The target is calmodulin, a calcium-sensing protein, here from Heterotrichida. The site is a mostly helical surface in its C-terminal half, where methionines, leucines and phenylalanines form a hydrophobic patch bordered by acidic residues.

Target sequence: MDEALSPEQILAFKKAFKLFDDNGDDLIPLSELGTVMRALGQNPTDEELDEYGKEFDPDNNGLIYYEGFQALMIRRLKKDDREEEMLEAFRAFDREGTGKVKCEDIRESFLALCKDLTEDELEEMLKEMDPEGFGEIDYISAVKKMITSQTAPPKKAKKGKKKKK

Starting binder sequence: SRPKVYWLIFEILLAHLRMLIHFRDTPYLEEIEEFVERQGEEIAEIYHSGLSDEEKERELRRLLDEAFRLFDEIREKVEREQ

Here is the predicted structure of the unmutated complex.
Amino acid sequence: MDEALSPEQILAFKKAFKLFDDNGDDLIPLSELGTVMRALGQNPTDEELDEYGKEFDPDNNGLIYYEGFQALMIRRLKKDDREEEMLEAFRAFDREGTGKVKCEDIRESFLALCKDLTEDELEEMLKEMDPEGFGEIDYISAVKKMITSQTAPPKKAKKGKKKKK
Amino acid sequence: SRPKVYWLIFEILLAHLRMLIHFRDTPYLEEIEEFVERQGEEIAEIYHSGLSDEEKERELRRLLDEAFRLFDEIREKVEREQ
């Protein structure tokens, strides 16, 4: 789901950032980044905050500018949207809200959608989500594991010419 | 990796179910059914291919992005027609 930011979201970003922009110069202390993000409903880890400092404050000035902060928030909100989309799809199988779904129900639906996969192939795939063979998938944990794996930082920095302004 | 290939296939199939359920009472259901059927065939072709796991991941990611774009397109049409 790729939704553009609403005017209300942009205004909320600006308001939260401005609370820590004491000089009115669109810069805040990097040490306050986590506090601003938490005010906007995010919960970054200390490791994530350290990585953001390396990305958006490469000269180690201890500051982050508004446009960098906005780009960071957009990236995180797209990640949150994808998690919610996966959870929503699983909830169709979890009407009682237990946080778990029956492998049997998933198997039946997936076989109907993808008829050229065999039952054995699908069973092998389902074991990835139910490795102990309980017949149920803890989809809340599985979605979090999947999303974390897909958003891992890039491995090696690329090499190339850069223009400074 | 092989587990990431499985998860991408699941993501695509879950996106298909979401579209079918969400738009089942709209005039767009037949378009969605045709799309889902085509992507189901593409998933199996990619899975059974001789591509590496990393190449399969790239191809499956493309299918997933296409499914997300269709969802958004149909949602906009439905909202405009209210």

The binder is an 82-residue helical miniprotein whose first helix lies along the patch, supported by the second and third. Each step mutates the parent, meaning the best binder so far. All structures and effects come from computational prediction, not measurement.

## Step 1: E11->R + R75->E

Binder E11, in helix 1, packs against target M86 and M146, while R75, in helix 3, has no stable target contact. Relative to the parent, the pair seems to leave predicted complex formation unaffected. R11 retains only M86, and E75 also lacks a stable partner. The charge reversals may each matter little, or they may cancel.

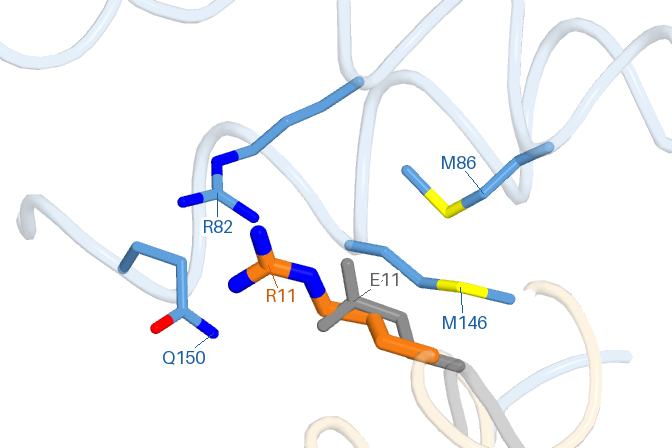
E11->R near target R82, M86, M146 and Q150, with the old side chain gray, the new one orange and target residues blue. Dashes in these pictures mark polar contacts in a single prediction; the text goes by what most predictions agree on, which may be fewer bonds.

## Step 2: E11->M

This mutation removes the charge from E11, beside target M86 and M146. Predicted binding is down against the parent. M11 keeps M146 but loses M86, although binder F10 gains target I137 and binder F68 gains M86. Despite the neighboring methionines, hydrophobicity alone apparently does not suit this position.

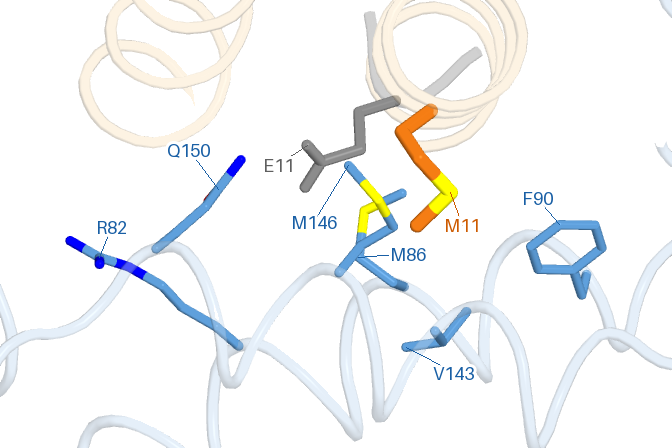
E11->M among target R82, M86, F90, M146 and Q150.

## Step 3: L13->Q + H48->T

Binder L13 rests on target F110 and L113, and H48, in helix 2, hydrogen-bonds to target E121. The mutations leave the predicted hold on the target far looser, and the binder cannot be placed reliably. A polar amide on the hydrophobic patch and a side chain too short to reach E121 are both plausible causes.

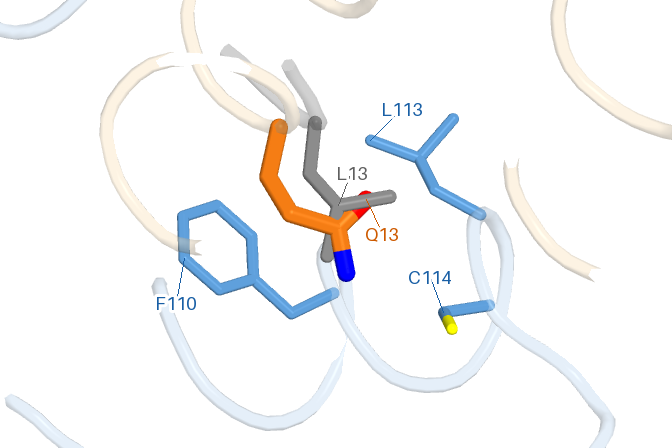
L13->Q beside target F110, L113 and C114.

## Step 4: L14->Y

Binder L14 sits against target A89, F90 and F110. It would seem that tyrosine leaves predicted affinity lower. Y14 hydrogen-bonds to the backbone of target M86 and F90 and packs on M86, A89 and F90, but loses F110. Binder L13 also leaves target L113, and binder R18 loses its salt bridge to E88. The larger ring probably shifts the helix, at a cost the new bonds do not repay.

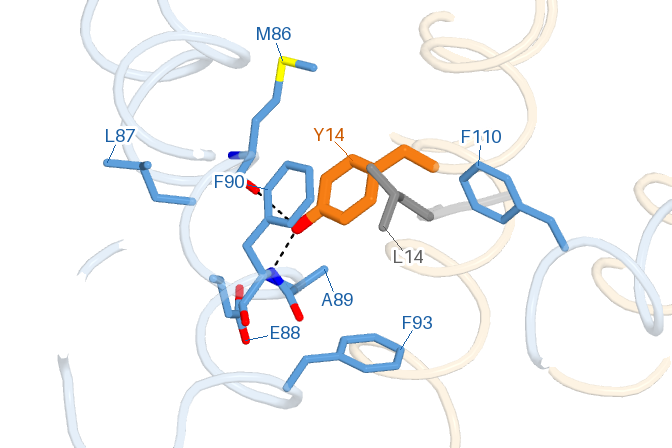
L14->Y among target M86, A89, F90, F93 and F110.

## Step 5: F10->D + L14->R

Binder F10 nests among target F110, M125, L126 and M129, one helical turn from L14, which shares F110. The predicted effect on binding is strongly unfavorable, and no dependable binding arrangement emerges. Burying charges in a nonpolar patch is the likely problem, although the share of each mutation is unknown.

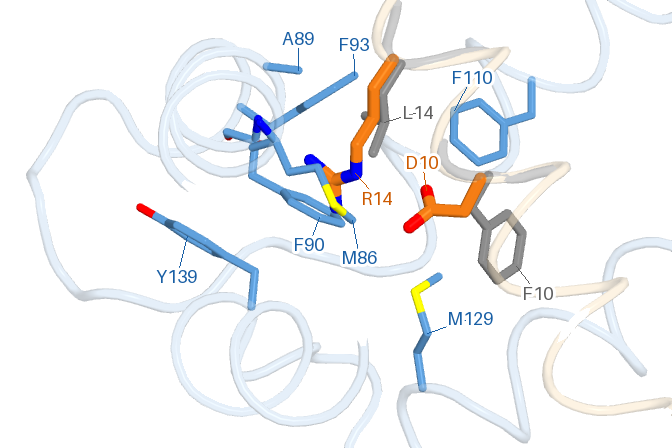
F10->D + L14->R laid onto the parent's pose, near target M86, F90, F93, F110 and M129.

## Step 6: P3->S + R18->F + I21->Q

Along binder helix 1, P3 packs on target E128, R18 contacts E85 and forms a salt bridge with E88, and I21 grazes A92. With these mutations, predicted binding gets better, and the variant becomes the parent.

S3 hydrogen-bonds to target E128, F18 lies against E85 and E88, and Q21 brushes E88, A89 and A92. Binder W7 adds target E128 and K145, while binder F68 gains M86 and E11 loses it. Broader packing may outweigh the lost salt bridge, but no single mutation can be credited.

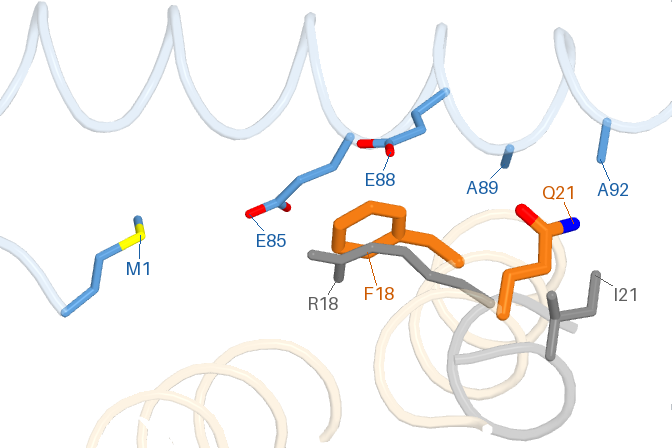
R18->F + I21->Q near target E85, E88, A89 and A92.

## Step 7: F71->Y

Binder F71, in helix 3, leans on target E85. Relative to the parent, tyrosine seems to leave predicted complex formation unchanged, so F71 stays. Y71 makes the same contact, and its hydroxyl apparently finds no useful partner.

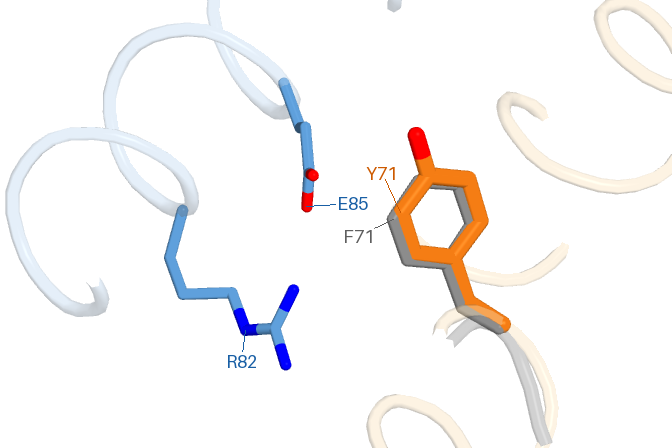
F71->Y beside target R82 and E85.

## Step 8: E11->D + Q21->H

In the current parent, E11 packs on target M146, and Q21 lightly contacts target E88, A89 and A92. Predicted binding is down with this pair. D11 keeps M146 and H21 settles on A89. Binder W7, however, loses target M146, and binder F10 gives up M125 and L126 while gaining I137. This disturbed hydrophobic packing may explain the decline, and either mutation could cause it.

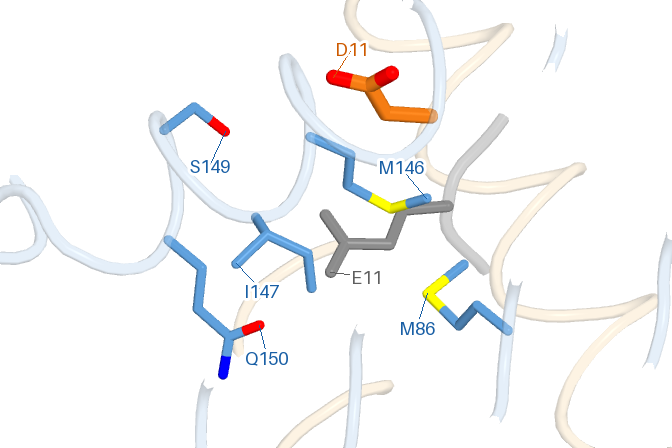
E11->D near target M86, M146, S149 and Q150.

## Step 9: L20->M

Binder L20, in helix 1, only skims target L113. Methionine leaves the modelled hold on the target about as it was and is not retained. M20 is equally peripheral, which probably explains why the exchange matters little.

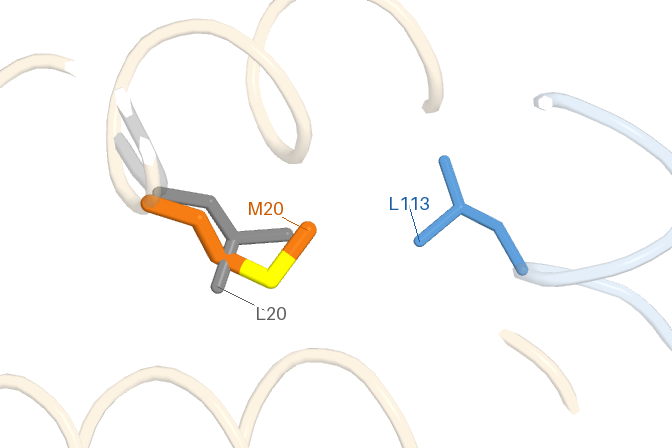
L20->M beside target L113.

## Step 10: F10->M + F71->L

Binder F10 now contacts target F110, M125, L126, E128 and M129, and F71 rests on target E85. It would seem that the pair leaves predicted affinity higher, and both mutations are carried forward.

M10 keeps the hydrophobic partners and drops E128, while L71 still meets E85. Binder H22 gains a hydrogen bond to target E88, binder R75 a salt bridge with E85, and binder Y6 packing on E124. Flexible methionine may fit the patch more easily, or the smaller leucine may let nearby polar groups approach. The two effects are not separated.

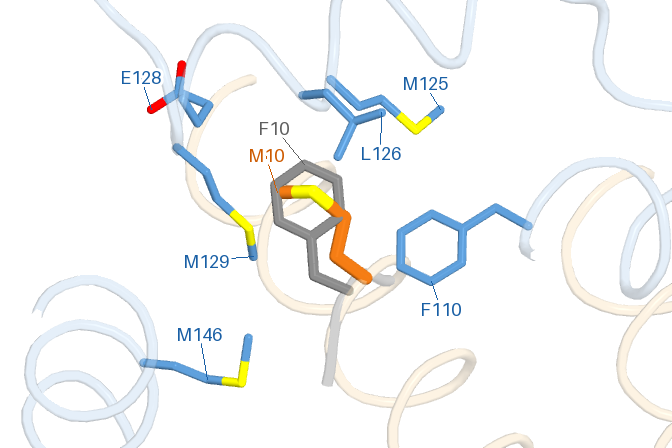
F10->M among target F110, M125, L126, M129 and M146.

## Step 11: L17->V

Binder L17 spans target F93, S109, F110 and L113. The predicted effect of valine on binding is neutral, and the parent keeps leucine. V17 retains F93 and picks up A89 but loses the rest. The contacts do not explain why this costs so little.

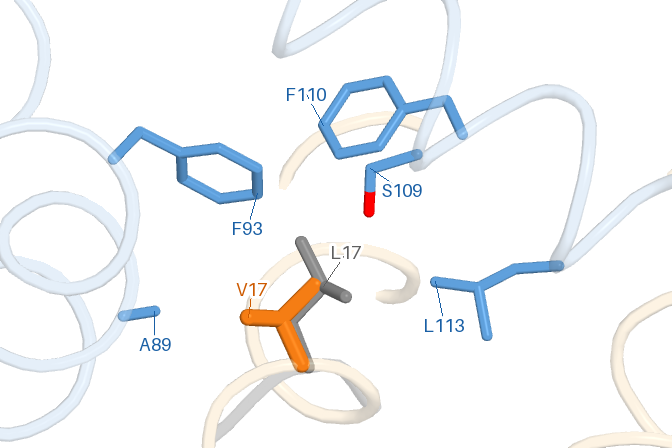
L17->V among target A89, F93, S109, F110 and L113.

## Step 12: S3->A

Binder S3 hydrogen-bonds to target E128. With alanine, predicted binding stays about where it was, and serine is kept. A3 makes only a glancing contact with E128, which suggests that the hydrogen bond contributes little and is not the main source of the gain in step 6.

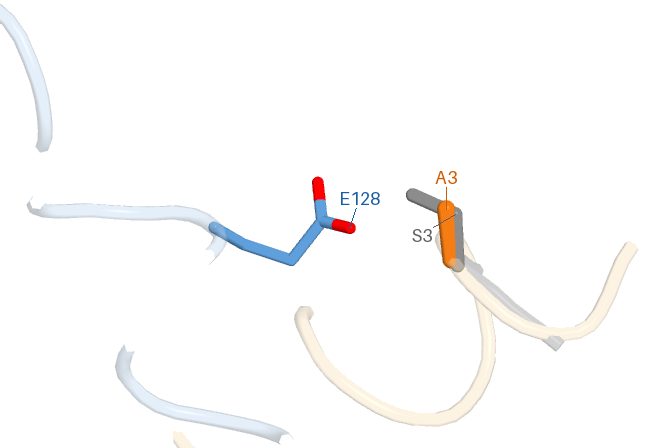
S3->A beside target E128.

## Step 13: E11->K

Binder E11 now packs on target M146 and hydrogen-bonds to Q150. Relative to the parent, lysine seems to favor complex formation in the prediction, and this variant becomes the parent.

K11 packs on target M86 and M146 and hydrogen-bonds to the backbone of D80. Binder L71 leaves target E85, and binder D72 and E76 are no longer close to the like charges of target E85 and E3. Lysine probably suits the position because its aliphatic stem covers the methionines while its amine reaches the backbone. Methionine has no such amine and aspartate is short. Arginine brought no gain, so charge alone may not suffice, though it was tested only with R75->E in an earlier parent.

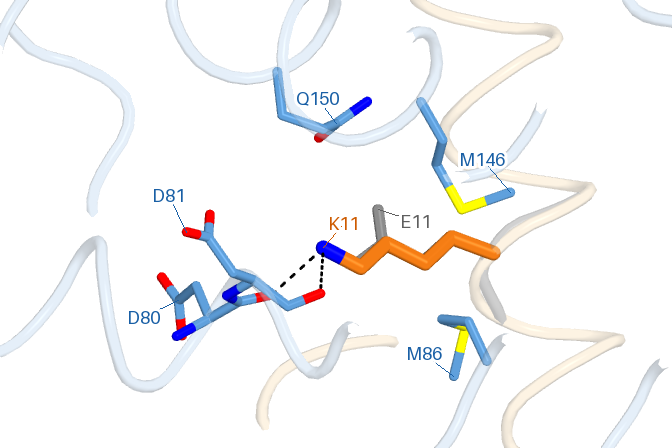
E11->K near target D80, D81, M86, M146 and Q150, with the old binder laid onto the new pose.

## Step 14: E41->R

Binder E41, in helix 2, makes marginal contact with target D116. Predicted binding is flat against the parent, which retains E41. R41 is just as marginal and probably too loosely placed to benefit from the opposite charge.

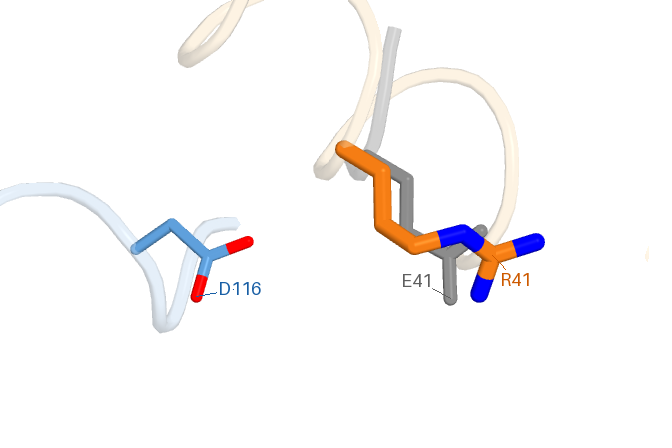
E41->R beside target D116.

## Step 15: R61->H

Binder R61, in helix 3, forms a salt bridge with target D80. Histidine leaves the predicted hold on the target looser. H61 has no lasting target contact. Binder K11 gains a hydrogen bond to the backbone of target M146 but loses M86, and binder D72 again approaches target E85. Shorter and mostly uncharged, histidine likely cannot replace the ion pair.

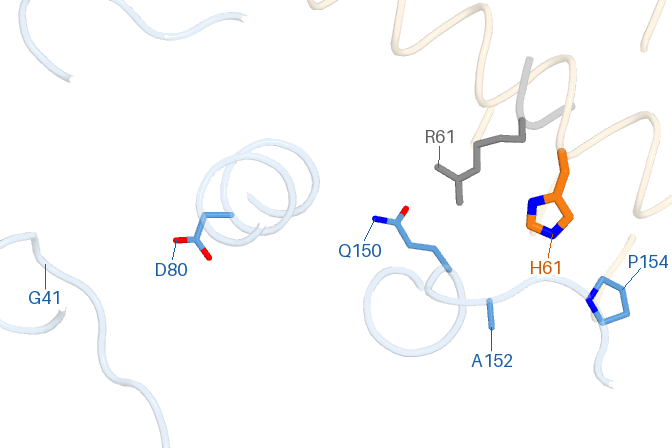
R61->H near target D80, Q150, A152 and P154.

## The resulting binder

The best design is that of step 13, carrying P3->S + F10->M + E11->K + R18->F + I21->Q + F71->L. It is predicted to bind far better than the starting binder, and its interface is modelled with confidence.

Final binder sequence: SRSKVYWLIMKILLAHLFMLQHFRDTPYLEEIEEFVERQGEEIAEIYHSGLSDEEKERELRRLLDEAFRLLDEIREKVEREQ

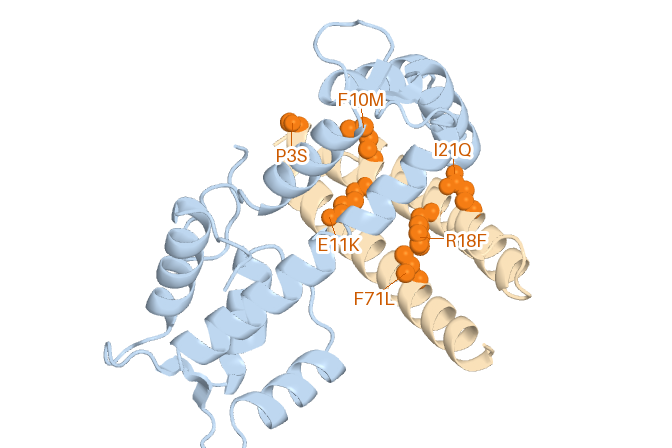
The final complex, with the target pale blue, the binder pale orange and side chains that differ from the start shown as orange spheres.

## What the predictions favor

The predictions favor a nonpolar face on binder helix 1. W7, never varied, covers target M129, A142 and M146, while M10, L13, L14 and L17 pack around target F110. Methionine or phenylalanine fits position 10, leucine suits 13 and 14, and 17 tolerates valine. Tyrosine at 14 is disfavored, and the largest predicted losses come from paired mutations that put polar or charged groups on this face.

At the acidic border, the predictions favor long, basic side chains that reach target D80: lysine at binder position 11 rather than methionine or an acid, and arginine at 61 rather than histidine. Binder H48 and H22 hydrogen-bond to target E121 and E88, and F18 packs on E85 and E88, though their individual contributions are untested. The single mutations at peripheral binder positions 3, 20, 41 and 71 make little predicted difference.